Side-chain swaps in a minibinder against a Streptomyces CPCC domain protein

The target is a cysteine-rich CPCC domain-containing protein from Streptomyces.

Target sequence: MENSTETACRICGYDDSDALFDEYGVPQYVICPCCGNESGLGDDSVSQVRELRGLWVATGAPWAEPGMRPDDWDVLRQLTAVPPQWR

Starting binder sequence: DSEKKKKRFEKVIEKILDAVDEQDDDEVQKIADQYDKFLYEKDAENEDDTYWLIFAALLDAMKAGLTRNPEKRRFMKELLEKLRDSLEEAQ

Folding the sequences together gives this model.
Amino acid sequence: MENSTETACRICGYDDSDALFDEYGVPQYVICPCCGNESGLGDDSVSQVRELRGLWVATGAPWAEPGMRPDDWDVLRQLTAVPPQWR
Amino acid sequence: DSEKKKKRFEKVIEKILDAVDEQDDDEVQKIADQYDKFLYEKDAENEDDTYWLIFAALLDAMKAGLTRNPEKRRFMKELLEKLRDSLEEAQ
Repeated sequence: MENSTETACRICGYDDSDALFDEYGVPQYVICPCCGNESGLGDDSVSQVRELRGLWVATGAPWAEPGMRPDDWDVLRQLTAVPPQWR
Repeated sequence: DSEKKKKRFEKVIEKILDAVDEQDDDEVQKIADQYDKFLYEKDAENEDDTYWLIFAALLDAMKAGLTRNPEKRRFMKELLEKLRDSLEEAQ
């Protein structure tokens, strides 16, 4: 059983190499610039993650920090980056 | 297998699109409930088929009842149509 540092958002898969959960599974409370989720708040189970992801997509998948959104960004492509265990 | 999975997704997407066009929230919910268990019971396959993730996210959004908002309904239709088109390109 091995914990590893998580840098990919459990909700949307956005990954800028910042630790969202450390190697011990401790949340770092970092706000994802894409989906706006704060690691450690409401993302502790797959069920919770799926609920948050559904709400984000249903509201138009807005970026929490619009200035960081790539010009050719696509929500369907973004979702392919979600870590398998959080799908 | 792959072709069967593609056809299944296409049929479900078309059912959802029809229900959204008819503003039939009960039918949208029924479709979402029917396929929700299937998607989550297939966690081992999620690694091999990202279309399950995308479809599941759309089903979860529809269960939140956002199809009752005309703007959100149009947005969800556009995403469903993009997903259908992506399935046609994945060969």

All structures here are computed, and each effect on binding is a prediction drawn from the modelled interface, not a measurement.

Variant 1. The L53F variant is predicted to bind far more tightly than the starting design. Like the leucine, the phenylalanine in binder helix 3 packs against target R53, L79, V82 and R87. Its broad ring probably fits better among these aliphatic side chains and arginine stems. Binder D36 and D60 also gain salt bridges to target R50. This becomes the running best.

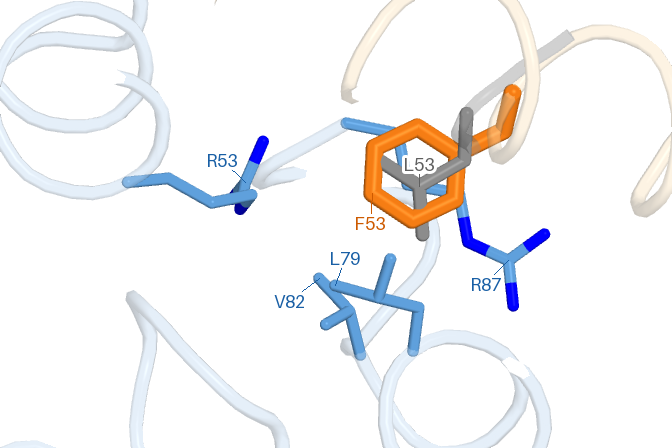
L53F beside target R53, L79, V82 and R87, with the old side chain in gray, the new one in orange and target residues in blue. Throughout, dashed lines are the polar contacts of just the one model drawn; only those that persist from model to model count as bonds in the text.

Variant 2. Against the target, I54L makes for an essentially unchanged binder in the prediction. The isoleucine in helix 3 only grazes target L76, L79 and T80, whereas leucine packs against them. The closer contact brings no evident gain, and I54 stays.

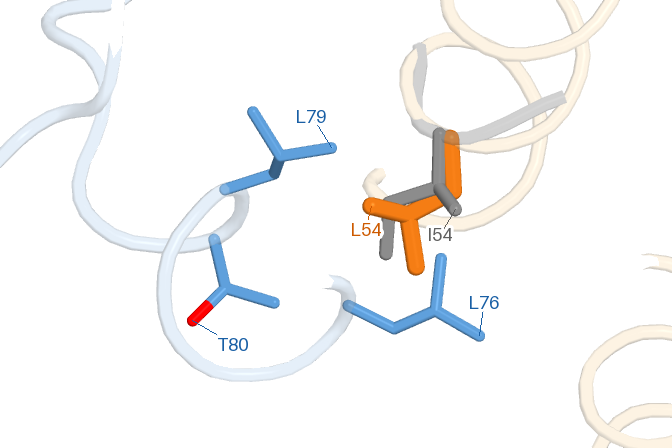
I54L with target L76, L79 and T80.

Variant 3. With K63I/F75Y introduced, predicted affinity falls. Binder position 63, in helix 3, has no stable target contact as either residue. In helix 4, F75 lies against target V57 and G60, while the more polar tyrosine keeps only G60. That loss may matter, but the two swaps cannot be separated, and neither is kept.

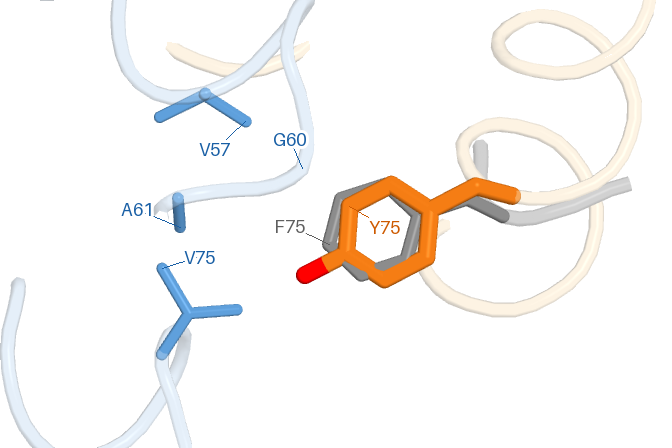
F75Y with target V57, G60, A61 and V75.

Variant 4. The L66Q variant is expected to bind about as tightly as the running best. There, L66 in helix 3 makes no lasting contact with the target. Glutamine reaches target A58, apparently to little effect, and the swap is dropped.

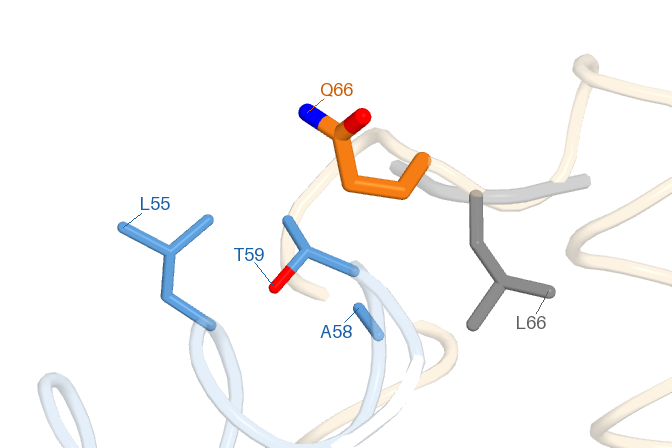
L66Q with target L55, A58 and T59.

Variant 5. F53V makes for a worse predicted binder. Valine retains target R87 but loses R53, L79 and V82, suggesting that it is too short to span the site. New packing by binder I54 on target L76 and T80, and by binder A57 on target R53, does not compensate. F53 stays.

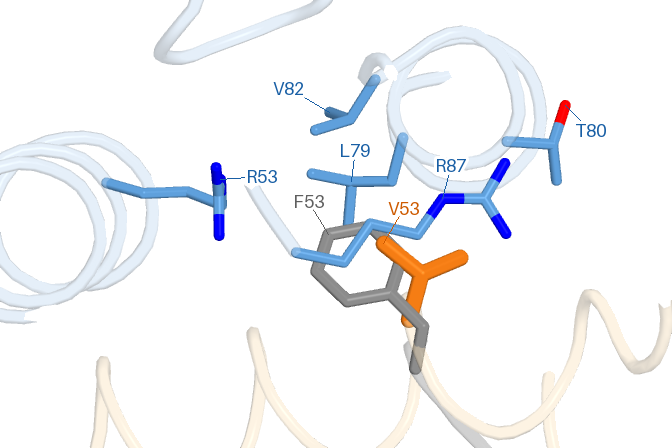
F53V with target R53, L79, T80, V82 and R87.

Variant 6. With A64F/K72E introduced, computed affinity rises. In helix 3, A64 only brushes target G54, L55 and A58, whereas phenylalanine packs on target E51 and L55. Binder position 72, in helix 4, rests on target T59 with either charge, and binder M76 gains contact with target V57. Added nonpolar burial by the ring is a plausible cause, though neither swap is tested alone. Both enter the running best.

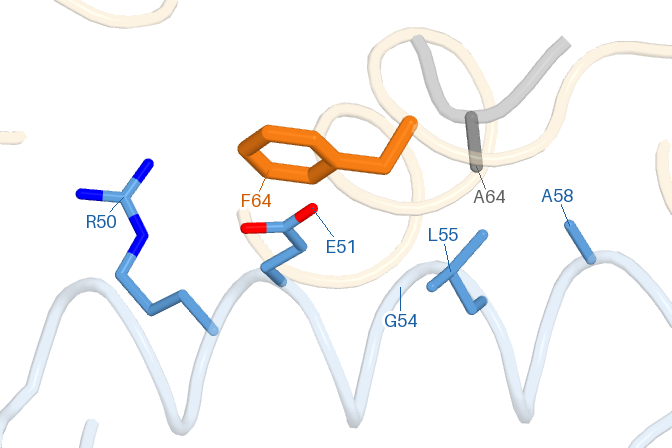
A64F with target R50, E51, G54, L55 and A58.

Variant 7. The E47P variant is predicted to bind about as tightly as the running best. Neither glutamate nor proline holds a contact with the target from this binder loop. Binder Y40 gains a hydrogen bond to target R50 without evident benefit, and E47 is retained.

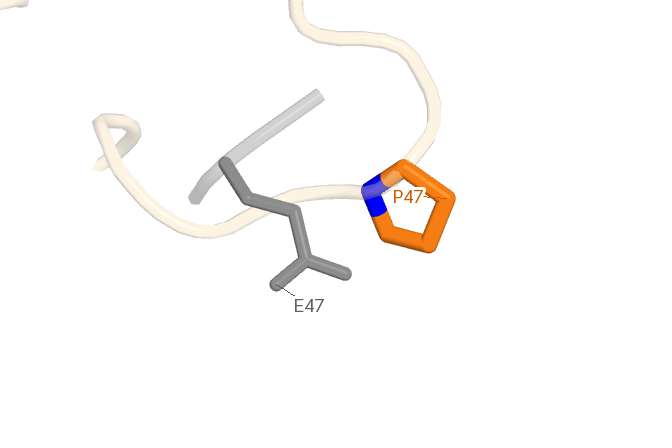
E47P, with the old binder overlaid on the new pose and no target residue near enough to draw.

Variant 8. K82E leaves the binder about as good as before in the prediction. K82 in helix 4 forms a salt bridge with target D74 and packs on target L76. Glutamate keeps the packing but sets a like charge beside D74. Small packing gains and losses occur elsewhere. Tolerance of the reversal suggests that this salt bridge contributes little. The swap is not kept.

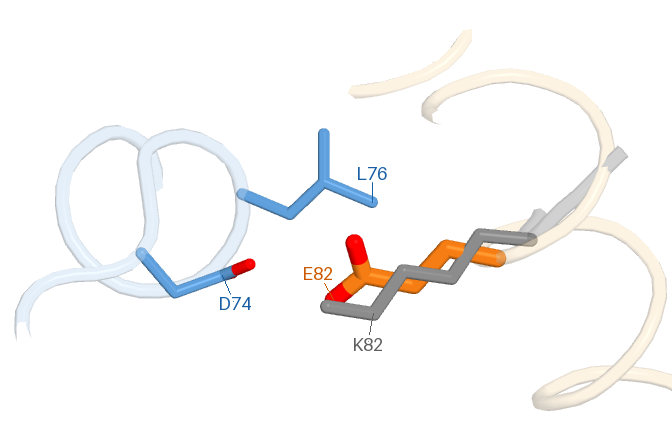
K82E with target D74 and L76.

Variant 9. With A61I introduced, predicted affinity falls sharply. Both side chains sit in binder helix 3 against target G54, V57 and A58. Glycine and alanine let a partner helix approach closely, so the branched isoleucine probably props the two apart. Consistent with a shift, binder D36 and D60 lose their salt bridges to target R50, although some new packing appears elsewhere. The alanine stays.

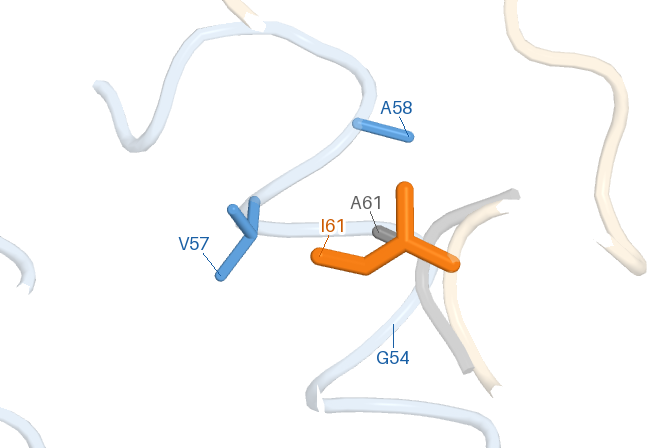
A61I with target G54, V57 and A58.

Variant 10. The F53M variant is expected to bind far less tightly than the running best. Methionine still touches target R53, L79, V82 and R87, so the contacts alone do not explain the drop. As with the original leucine, an aliphatic chain seems a poor substitute for a flat, rigid ring. The swap is discarded.

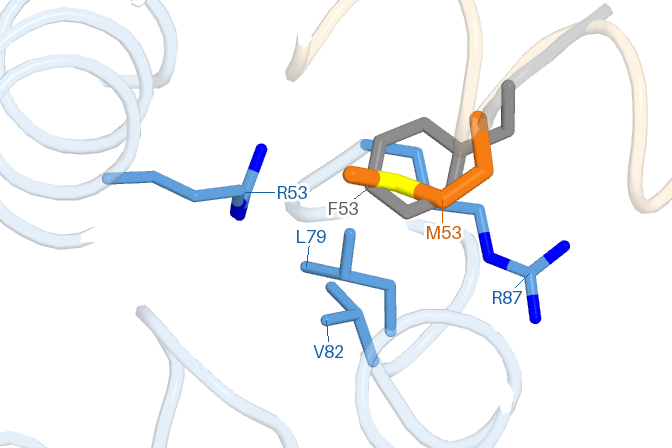
F53M with target R53, L79, V82 and R87.

Variant 11. F53E makes for a much worse predicted binder. Glutamate forms a salt bridge with target R87 but gives up R53, L79 and V82. Binder D36 also loses its bridge to target R50, and binder T50 leaves target T80. Despite its flanking arginines, the site appears to favor nonpolar coverage over charge pairing. F53 is retained.

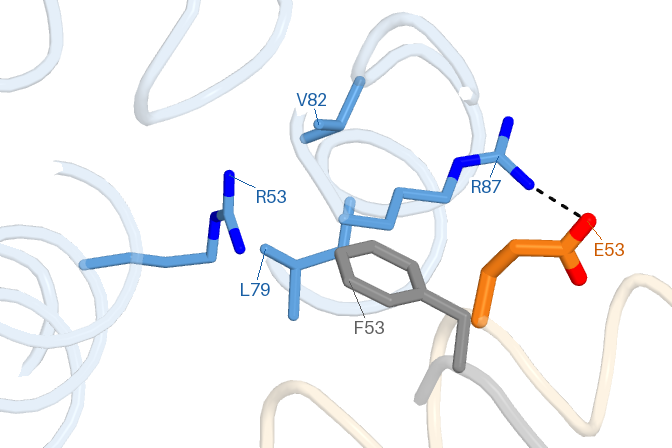
F53E with target R53, L79, V82 and R87.

Variant 12. With E3R introduced, modelled affinity rises. This position in binder helix 1 has no persistent target contact before or after, so the contacts offer no explanation. An indirect effect of charge is possible. The swap is carried forward.

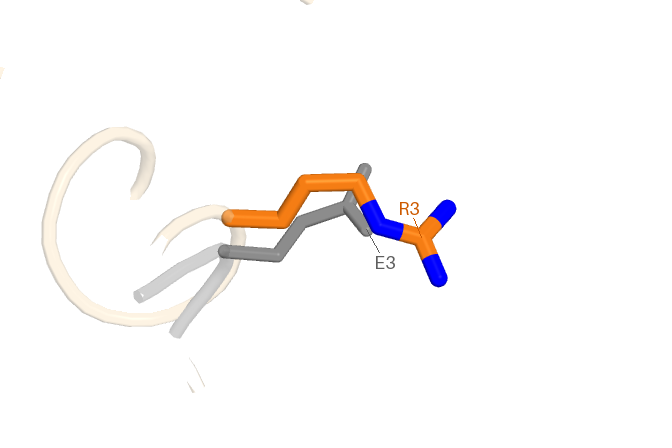
E3R, with no target residue near enough to draw.

Variant 13. The D43S variant is predicted to bind more tightly than the running best. The aspartate in helix 2 makes no stable target contact, and serine only grazes target R87. Nearby, binder E47 now packs on target P84 and makes a backbone hydrogen bond to R87, while binder L58 gains target L76. Binder D36 and D60 lose contacts with target R50, as does binder A57 with target L79. A small neutral residue may let the adjoining loop settle against the target's C-terminus. This becomes the running best.

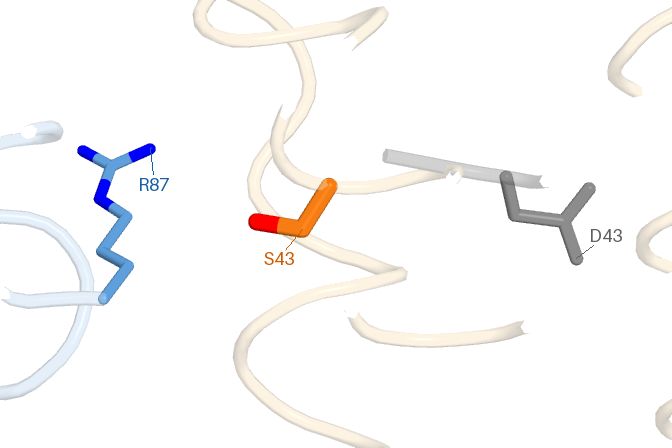
D43S with target R87, the old binder overlaid on the new pose.

Variant 14. L87T makes for a far worse binder in the prediction. Neither residue at this helix 4 position holds a target contact, yet binder E47 loses target P84 and R87, and binder I54 loses target L76. The D36 and D60 salt bridges to target R50 return. Threonine is more polar and less suited to helices, so it may disturb the binder's own packing. The leucine stays.

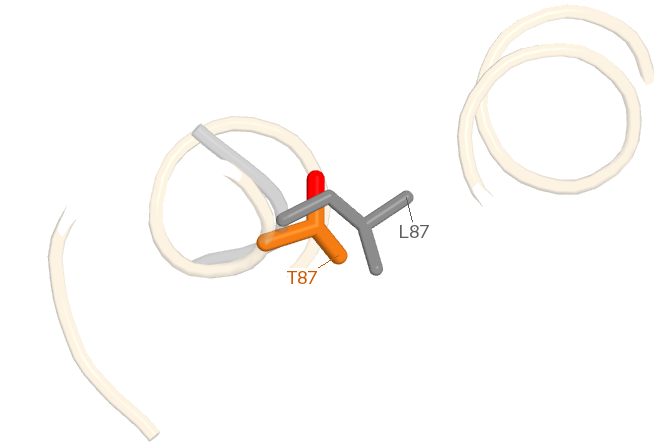
L87T, with no target residue close enough to show.

Variant 15. With K7A introduced, computed affinity holds roughly steady. Neither side chain engages the target from helix 1, and the loss of packing between binder E72 and target A58 appears inconsequential. The swap is dropped.

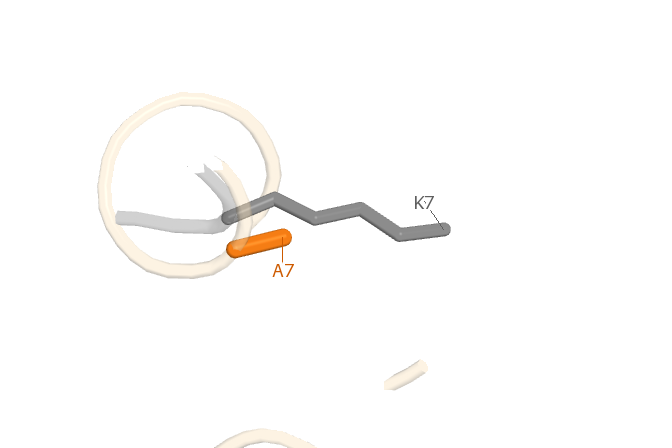
K7A, with no target residue within drawing range.

Variant 16. The S43R variant is expected to bind far less tightly than the running best. Where serine only brushes target R87, arginine packs on it and hydrogen-bonds to the backbone of target P84, Q85 and R87. However, binder Y40 loses target R87, E47 loses target P84, and I54 loses target L76, while the bridges to target R50 reappear. The long side chain seems to make its bonds at the expense of its neighbors' packing. S43 is retained.

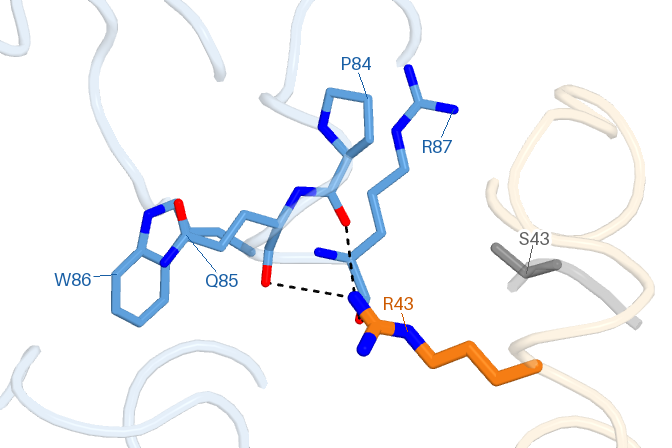
S43R with target P84, Q85, W86 and R87, the old binder overlaid on the new pose.

Variant 17. I54L/F75Y makes for a broadly unchanged predicted binder. Leucine extends the packing of binder position 54 from target L76 to L79 and T80. Tyrosine keeps target G60 but loses V57 and A61. The effects may cancel or both be small, so this leaves open whether F75Y causes the decline in variant 3. Neither swap is kept.

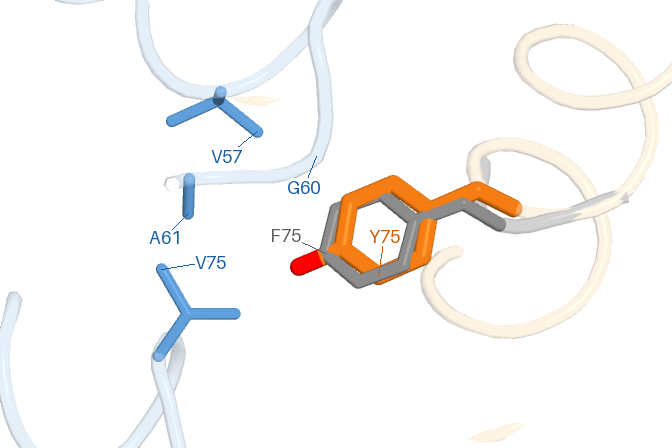
F75Y with target V57, G60, A61 and V75.

Variant 18. With T67L introduced, predicted affinity stays about level. The threonine in helix 3 has no stable target contact, and leucine only skims target A58. Binder F64 loses target G54, and E72 loses target A58. The position appears peripheral, and T67 stays.

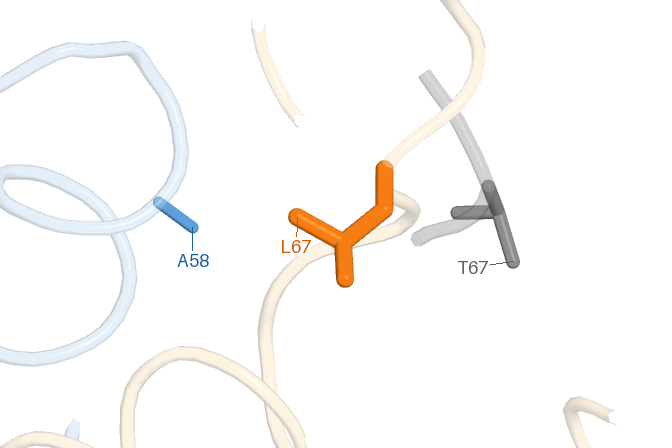
T67L with target A58, the old binder overlaid on the new pose.

Variant 19. The E47D/L58F variant is predicted to bind far less tightly than the running best. The shorter aspartate in the loop loses the packing on target P84 and the backbone hydrogen bond to R87, which it now only grazes. In helix 3, phenylalanine keeps the leucine's contact with target L76 and adds V57. Either the loosened loop or crowding by the ring could be responsible. Both swaps are discarded.

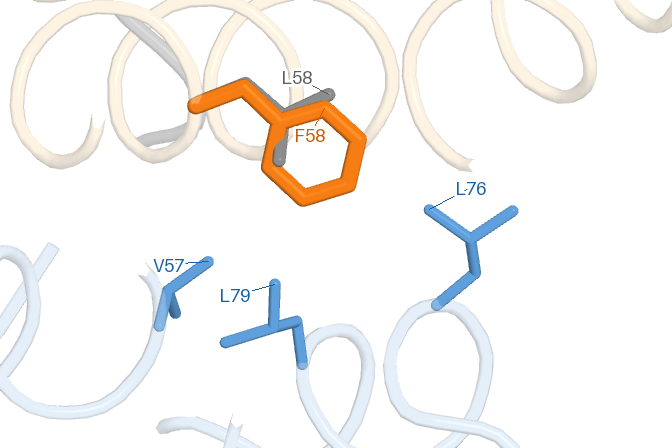
L58F with target V57, L76 and L79.

The best design overall is variant 13, which carries E3R/D43S/L53F/A64F/K72E. Its interface is modelled with confidence, and it is predicted to bind far more tightly than the starting design.

Final binder sequence: DSRKKKKRFEKVIEKILDAVDEQDDDEVQKIADQYDKFLYEKSAENEDDTYWFIFAALLDAMKFGLTRNPEERRFMKELLEKLRDSLEEAQ

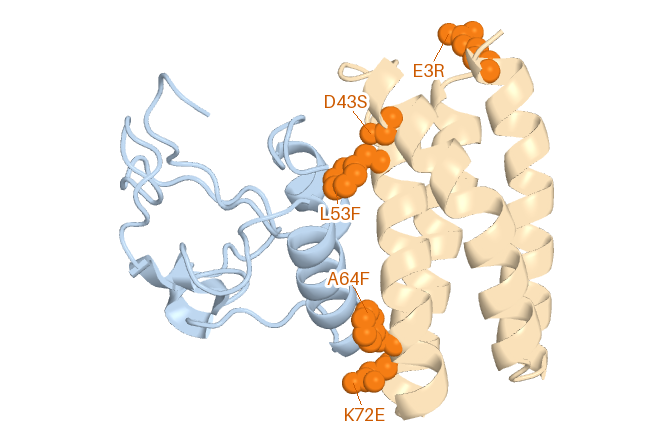
The final complex, with the target in pale blue, the binder in pale orange and side chains that differ from the start as orange spheres.

For this target, the predictions favor close, mostly nonpolar packing from binder helices 3 and 4. Binder position 53 does best with an aromatic ring against target R53, L79, V82 and R87, where phenylalanine outperforms leucine, methionine, valine and glutamate. Position 61 favors a small side chain facing target G54, V57 and A58. F64 covers target E51, G54 and L55, although its benefit is seen only together with K72E. Binder I54, L58 and L79 pack on target L76, and F75 and M76 on target V57, with leucine also tolerated at 54. Near the target's C-terminus, the predictions favor small, neutral serine at binder position 43, with E47 lying against target P84 and R87.

The predictions argue against bulk at binder position 61, arginine at 43, the E47D/L58F pair, and replacing the ring at 53 with a charge. Positions away from the interface also matter, with arginine favored at binder position 3 and leucine over threonine at 87. Salt bridges are a poor guide: the one to target D74 appears dispensable, and those to target R50 accompany both gains and losses in predicted affinity.